Scientist: The target is an HPt domain-containing protein from Geoalkalibacter.

Target sequence: MSSNTLPPPVDLTDLIEDLGSQKSVISSLIEQFNIDCPRYVRTLNEAICQKDGAKIEKTAHSMKSLLGIFQALQAYALAEEVEQRGRENKFEGIDALAVELNQEVERVQTYLARF

Starting nanobody, numbered sequentially along the chain: QVQLQESGGGLVQAGGSLRLSCAASGSDLIIIDAGWYRQAPGKEREFVAGIILRGVTDYADSVKGRFTISRDNAKNTVYLQMNSLKPEDTAVYYCAVSTTFRGADLLYGEEGYDYWGQGTQVTVSS

Here is the predicted structure of the unmutated complex.
Amino acid sequence: MSSNTLPPPVDLTDLIEDLGSQKSVISSLIEQFNIDCPRYVRTLNEAICQKDGAKIEKTAHSMKSLLGIFQALQAYALAEEVEQRGRENKFEGIDALAVELNQEVERVQTYLARF
Amino acid sequence: QVQLQESGGGLVQAGGSLRLSCAASGSDLIIIDAGWYRQAPGKEREFVAGIILRGVTDYADSVKGRFTISRDNAKNTVYLQMNSLKPEDTAVYYCAVSTTFRGADLLYGEEGYDYWGQGTQVTVSS
């Protein structure tokens, strides 16, 4: 309920500092995120359903890479926990964790859509 | 249009260290993704380390904890610090970069990088 009291879902400071003169590059990164991230969420959900720990780990790792580009620290931390659980084949409670991750990814997508 | 030059290779005793450099040149160059790969004689080229932008890094299990990838955006240079070297690390090391983002799942494969260097030999003696 208190999502409006959370920090912003991304921090674009470093990205803008590194790419500031190349606004089209920033836009293309956002477009690629919007294409790839929903696909990874679907792949992750399927892997969880199948209890495929290796696929969970690999998919969450890829999500971390995308989230790291935008310093989406809250979503990144959730993806990191999912990755660890996949690596260790620990599936108890992972459905609820994946729901939290998907919600935070949606916050990221909504924020980036304003660009 | 991007040209890569690796340097820093050579002969070193086991347990030693080397620092590889990959200097990139080209007009209006911004490196989005960069990586290091290596190829030993008679073997397939394999992933060593990768970096996206400032700080998203990944490593092959065989080098994790011993190697560190980094970059200097002002110099358009990517580095590989190699510590605790083993004879098994002997290979030609190649740097690769992309000036566009190809997706996170391409970080592990050679398809994610558009430009490759000519390689630098690293030889680790026992």

Colleague: All structures and binding outcomes here are computed predictions, not measurements.

Scientist: The first step puts glycine in place of the binder's Ala104. Verdict?

Colleague: Predicted to be detrimental. In CDR3, Ala104 rests against the target's Tyr40, Ser62 and Leu66, which glycine only grazes. Losing the methyl group probably leaves a gap and loosens the loop. The starting design remains the parent sequence.

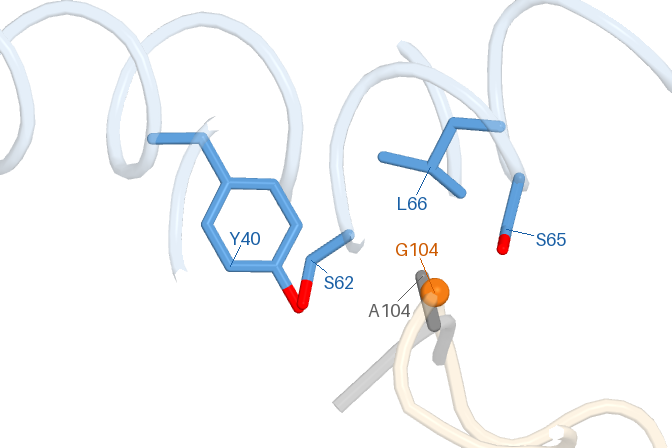
Glycine in place of Ala104, with the old side chain gray, the new residue orange, and target Tyr40, Ser62, Ser65 and Leu66 blue. The close-ups each come from a single predicted structure, whose polar contacts are dashed; some don't hold up in repeat predictions, and the text doesn't count them.

Scientist: What happens when the binder carries valine in place of Ile32 and leucine in place of Phe101?

Colleague: Binding is expected to deteriorate, so neither stays. Ile32 in CDR1 only brushes target Leu19 and Val25, while Phe101 in CDR3 packs against target Leu29, Gln32, Leu66 and Ile69. Losing the ring is a plausible cause, but the substitutions come together and the variant has no reliable pose.

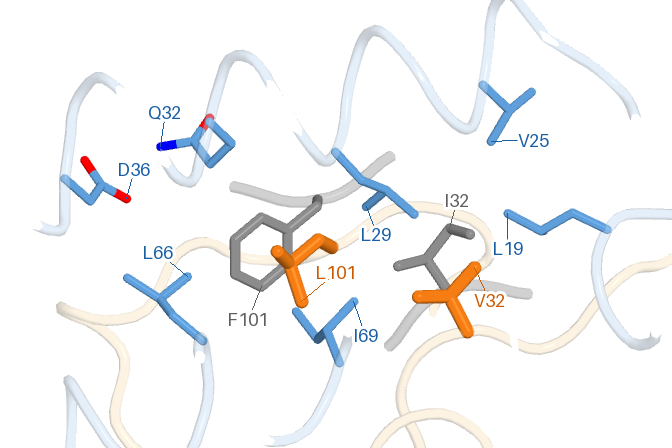
Valine in place of Ile32 and leucine in place of Phe101, with target Leu19, Val25, Leu29, Gln32, Leu66 and Ile69.

Scientist: Rate isoleucine in place of Leu53 with proline in place of Phe101: helps, hurts, or neutral?

Colleague: Hurts badly, by prediction, and both are dropped. In the parent sequence, CDR2's Leu53 and Phe101 both touch target Ile69. Proline removes the aromatic ring and constrains the backbone, while isoleucine branches closer to the main chain. Either could spoil the fit, though the variant can't be placed with confidence.

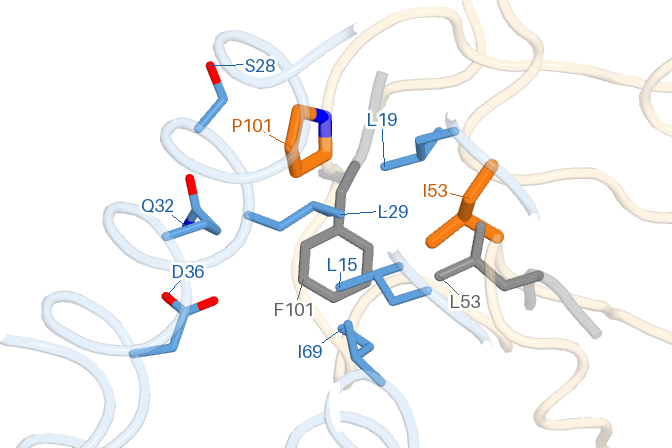
Isoleucine in place of Leu53 and proline in place of Phe101, with target Leu15, Leu19, Leu29, Gln32 and Ile69.

Scientist: Tell me whether arginine in place of Gly55 affects binding.

Colleague: It seems to: predicted binding improves. This CDR2 glycine has no lasting target contact, whereas arginine forms a salt bridge with target Asp14 and lies against Gln71. A long, positive side chain appears to suit this acidic edge. Arg55 joins the parent sequence.

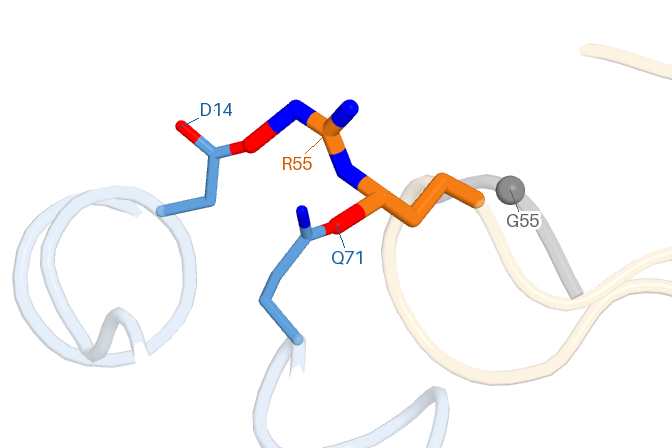
Arginine in place of Gly55, with target Asp14 and Gln71.

Scientist: Verdict on tyrosine in place of Ile30?

Colleague: About neutral in the predictions. Ile30 in CDR1 leans on target Gln22, and tyrosine leans on Asp18 and Leu19 instead. It looks like an even trade, so the parent sequence keeps isoleucine.

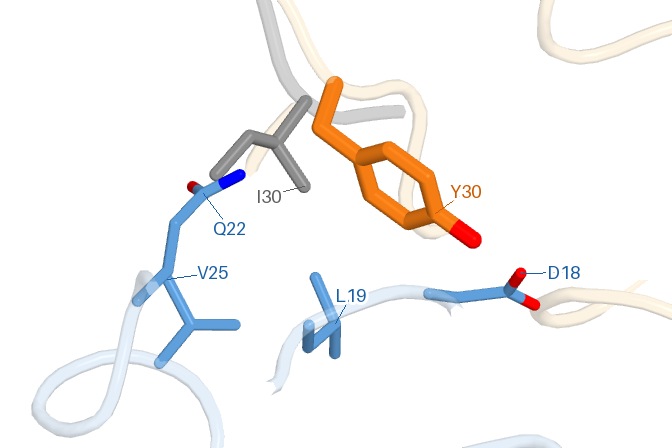
Tyrosine in place of Ile30, with target Asp18, Leu19, Gln22 and Val25.

Scientist: What happens with valine in place of Leu53 and glycine in place of Ala104?

Colleague: Modelled binding deteriorates sharply, and neither is kept. Valine retains target Ile69 and adds Asp14 and Leu15. Glycine makes backbone hydrogen bonds to target Asp36 and Tyr40 but gives up alanine's packing on Tyr40, Ser62 and Leu66. The whole binder shifts: its Ile52 and Val56 find new contacts, but its Asp58 loses a hydrogen bond to target His61. The gains apparently don't cover the losses.

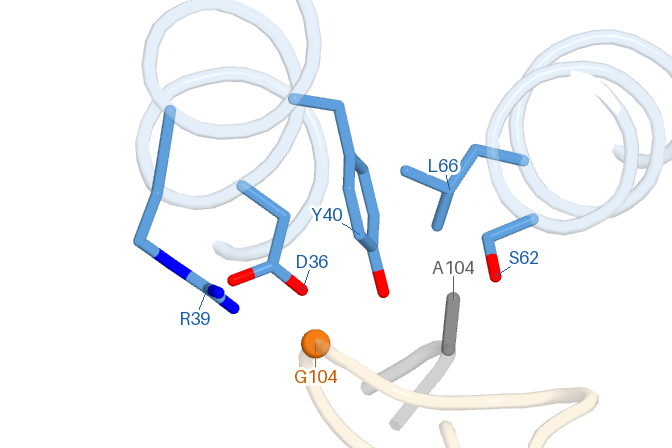
Glycine in place of Ala104, with target Asp36, Arg39, Tyr40, Ser62 and Leu66.

Scientist: How would you rate tyrosine in place of Ile30 together with histidine in place of Arg102?

Colleague: The pair is predicted to help, and both enter the parent sequence. Tyr30 again trades target Gln22 for Asp18 and Leu19, now with a hydrogen bond to Asp18. In CDR3, Arg102 only skims target Gln32, and histidine makes no consistent contact. Since tyrosine alone is neutral, histidine probably contributes, though its own contacts don't show how.

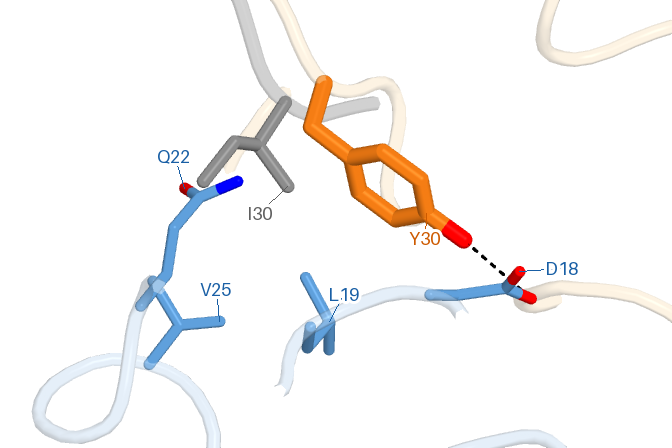
Tyrosine in place of Ile30, with target Asp18, Leu19, Gln22 and Val25.

Scientist: Tell me whether valine in place of Leu53 with asparagine in place of Arg54 affects binding.

Colleague: It seems to: computed binding weakens greatly, so both are discarded. Arg54 in CDR2 forms salt bridges with target Asp14, Glu17 and Asp18, while the short, neutral asparagine hardly reaches Asp18. Position 53 also moves from target Ile69 to Leu15. The lost charge pairing is a likely cost, but this step doesn't separate the two.

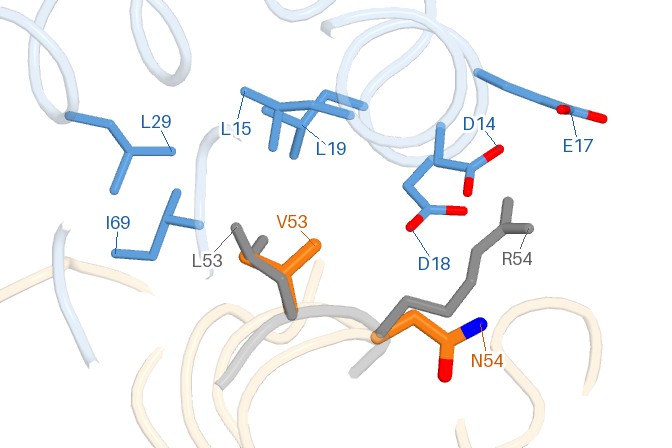
Valine in place of Leu53 and asparagine in place of Arg54, with target Asp14, Leu15, Glu17, Asp18 and Ile69.

Scientist: Verdict on valine in place of Leu53 by itself?

Colleague: Detrimental, the predictions say, so leucine stays. The shorter valine touches target Leu15 but lets go of Ile69, which seems a poor exchange in this parent sequence. The drop is smaller than with asparagine added, suggesting that losing Arg54 has its own cost.

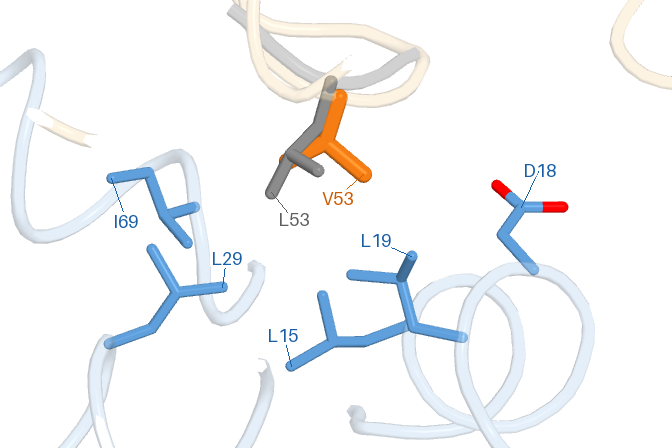
Valine in place of Leu53, with target Leu15, Asp18, Leu19, Leu29 and Ile69.

Scientist: What happens with glycine in place of the binder's Leu29 and valine in place of Leu53?

Colleague: Binding is expected to improve, and both are carried forward. The binder's Leu29, in CDR1, has no stable target contact, and glycine merely brushes target Gln22. Yet Val53 now reaches both target Leu15 and Ile69, and the binder's Ile32 settles against target Val25. As valine alone does worse, glycine appears to make the difference, perhaps by letting the neighbouring loops adjust.

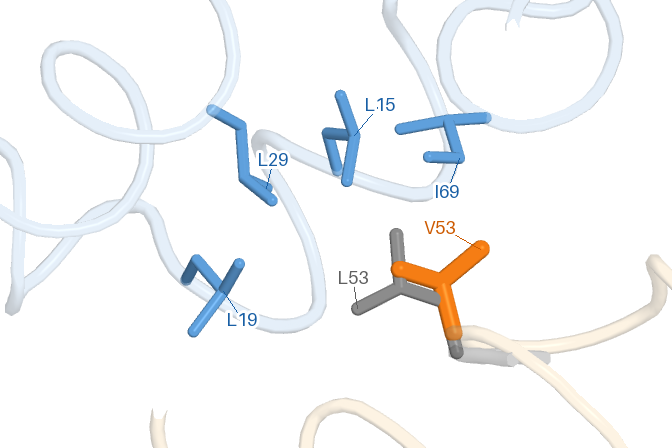
Valine in place of Leu53, with target Leu15, Leu19, Leu29 and Ile69.

Scientist: Rate aspartate in place of Val53: helps, hurts, or neutral?

Colleague: Hurts severely, as modelled. Valine's hydrophobic contacts with target Leu15 and Ile69 give way to a negative charge close to target Asp18, and the binder's Ile32 loses target Val25. Repulsion and the cost of putting a charge against a nonpolar patch probably both count. Valine stays.

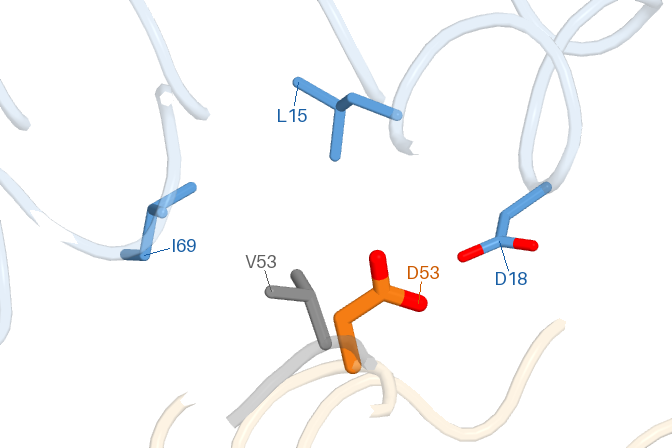
Aspartate in place of Val53, with target Leu15, Asp18 and Ile69.

Scientist: Tell me whether glycine in place of Arg54 affects binding.

Colleague: It seems to: predicted binding is far weaker, so arginine is retained. Its salt bridges to target Asp14, Glu17 and Asp18 vanish, leaving glycine with glancing contacts. The binder's Val53 also slips from target Ile69 toward Leu19, and its Ile32 and Val56 lose some packing. Arg55 picks up target Glu17, but apparently can't stand in for its neighbour.

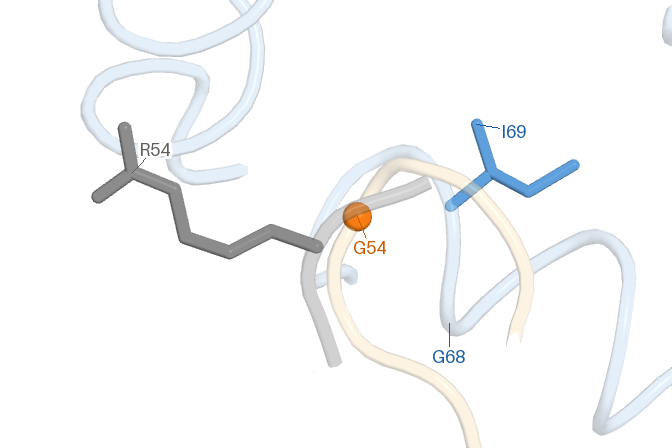
Glycine in place of Arg54, with the old binder laid onto the new pose beside target Gly68 and Ile69.

Scientist: Verdict on glycine in place of Arg54 plus glutamate in place of Gly103?

Colleague: Strongly detrimental by prediction, and neither is adopted. Position 54 exchanges its salt bridges for a backbone hydrogen bond to target Gln71, although Arg55 pairs with target Asp18. In CDR3, Gly103 only grazes target Gln32 and Asp36. Glutamate there bridges to target Arg39 but sits near the like charge of Asp36. It offers no evident rescue, and removing Arg54 is already very costly alone.

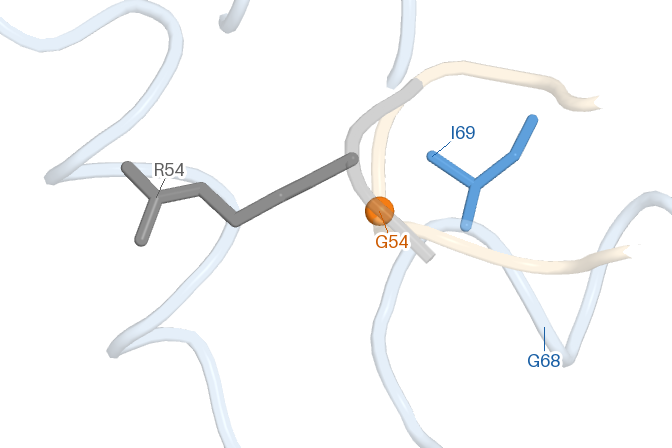
Glycine in place of Arg54, with the old binder overlaid on the new pose beside target Gly68 and Ile69.

Scientist: What happens when the binder carries serine in place of Tyr30 and phenylalanine in place of Tyr108?

Colleague: Computed binding deteriorates greatly, so both tyrosines remain. Serine lacks the ring that Tyr30 lays against target Asp18 and Leu19. Phenylalanine lacks the hydroxyl with which Tyr108, in CDR3, presumably makes its hydrogen bond to target Ser65. No dependable pose emerges, so the new contacts are unknown.

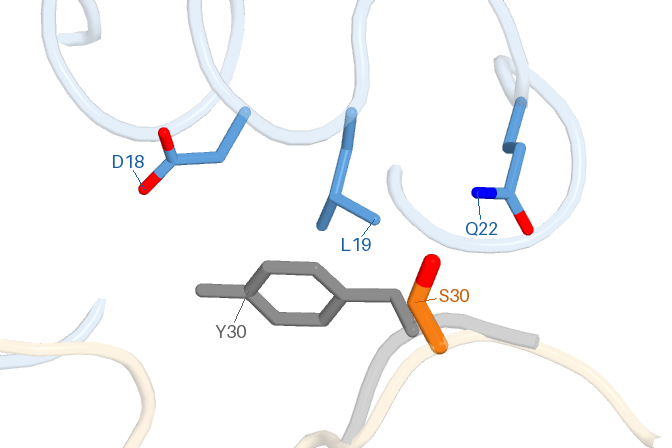
Serine in place of Tyr30, with the variant laid onto the earlier design's pose beside target Asp18, Leu19 and Gln22.

Scientist: Rate proline in place of Asp105 with alanine in place of Leu107.

Colleague: Predicted to hurt a great deal, and the parent sequence stands. Asp105 in CDR3 forms a salt bridge with target Arg39 and hydrogen bonds to Tyr40 through both backbone and side chain. Proline, with no charge or backbone NH, just rests against Tyr40. Alanine loses Leu107's light touch on target Ser62 and Ser65. The polar network looks the larger loss, but neither substitution is isolated.

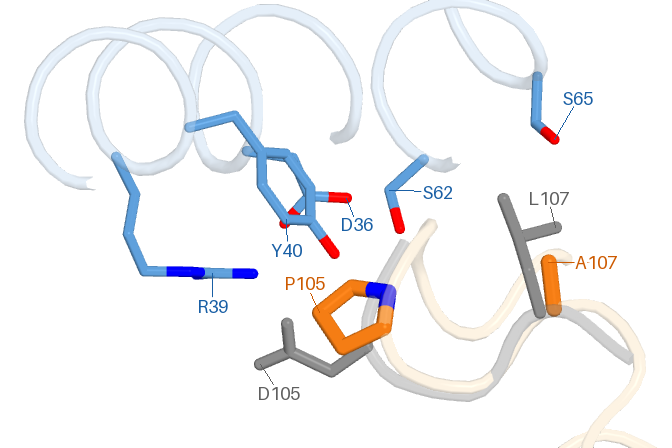
Proline in place of Asp105 and alanine in place of Leu107, with target Asp36, Arg39, Tyr40, Ser62 and Ser65.

Scientist: Tell me whether serine in place of Tyr30 affects binding on its own.

Colleague: It seems to: modelled binding weakens sharply, and tyrosine stays. Serine hydrogen bonds to target Gln22 but forfeits the bond to Asp18 and the packing on Asp18 and Leu19. Since isoleucine and tyrosine perform alike in an earlier parent sequence, bulk may be what this position needs. This loss could also account for the previous step, leaving Tyr108's importance open.

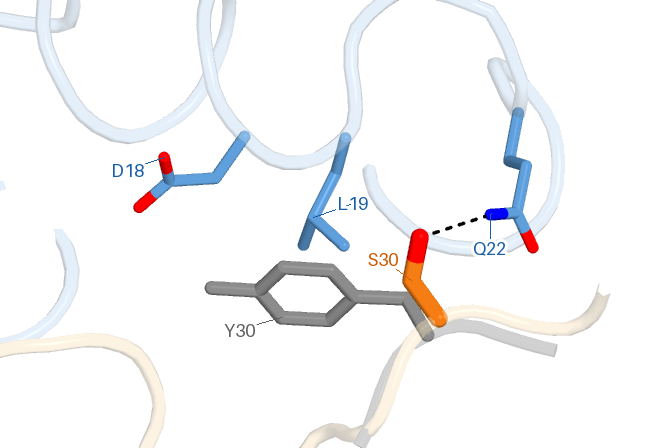
Serine in place of Tyr30, with target Asp18, Leu19 and Gln22.

Scientist: Verdict on serine in place of Asp33?

Colleague: Predicted to be beneficial, and it joins the parent sequence. Neither residue at this CDR1 position holds a contact with the target, and the binder's Ile32 even loses its packing on target Val25, so the contacts don't explain the gain. Shedding a negative charge might help against an acidic surface, but that is conjecture.

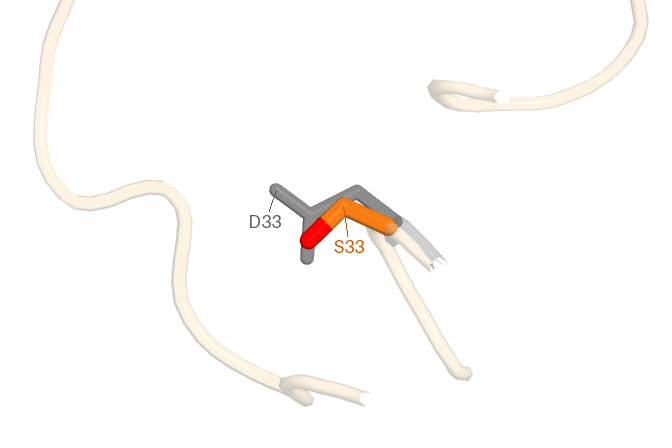
Serine in place of Asp33, with no target residue close enough to be drawn.

Scientist: Which design comes out best overall?

Colleague: The one carrying Gly29, Tyr30, Ser33, Val53, Arg55 and His102. It is predicted to bind far better than the starting design, with a confidently modelled interface.

Final sequence: QVQLQESGGGLVQAGGSLRLSCAASGSDGYIISAGWYRQAPGKEREFVAGIIVRRVTDYADSVKGRFTISRDNAKNTVYLQMNSLKPEDTAVYYCAVSTTFHGADLLYGEEGYDYWGQGTQVTVSS

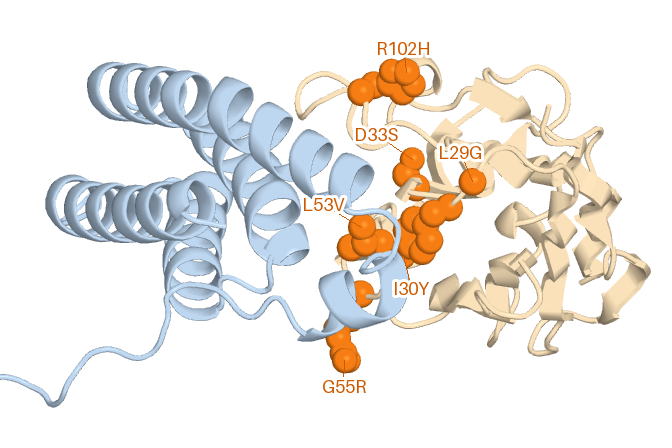
The whole final complex, with the target pale blue, the binder pale orange and the side chains that differ from the start as orange spheres.

Scientist: So what does this target want from a binder?

Colleague: The predictions favor long, positive side chains at binder positions 54 and 55, facing the target's acidic Asp14, Glu17 and Asp18. They favor hydrophobic residues around target Ile69, supplied by the binder's Ile52, Val53, Val56 and Phe101, with valine at 53 paying off only alongside Gly29. Position 30 does best with bulk, such as tyrosine against target Asp18 and Leu19.

In CDR3, they favor Ala104's small methyl group against target Tyr40 and Leu66, and Asp105 pairing with target Arg39 and Tyr40. The binder's Asp58 and Tyr108 add hydrogen bonds to target His61 and Ser65, though neither is tested alone. Gly29, Ser33 and His102 suggest that residues with little direct contact matter too.

The predictions argue against removing Arg54, placing an acid at 53, or shrinking position 30 to serine or 104 to glycine. Replacing Phe101 or putting proline at 105 also looks unfavorable, though that evidence comes only from paired substitutions.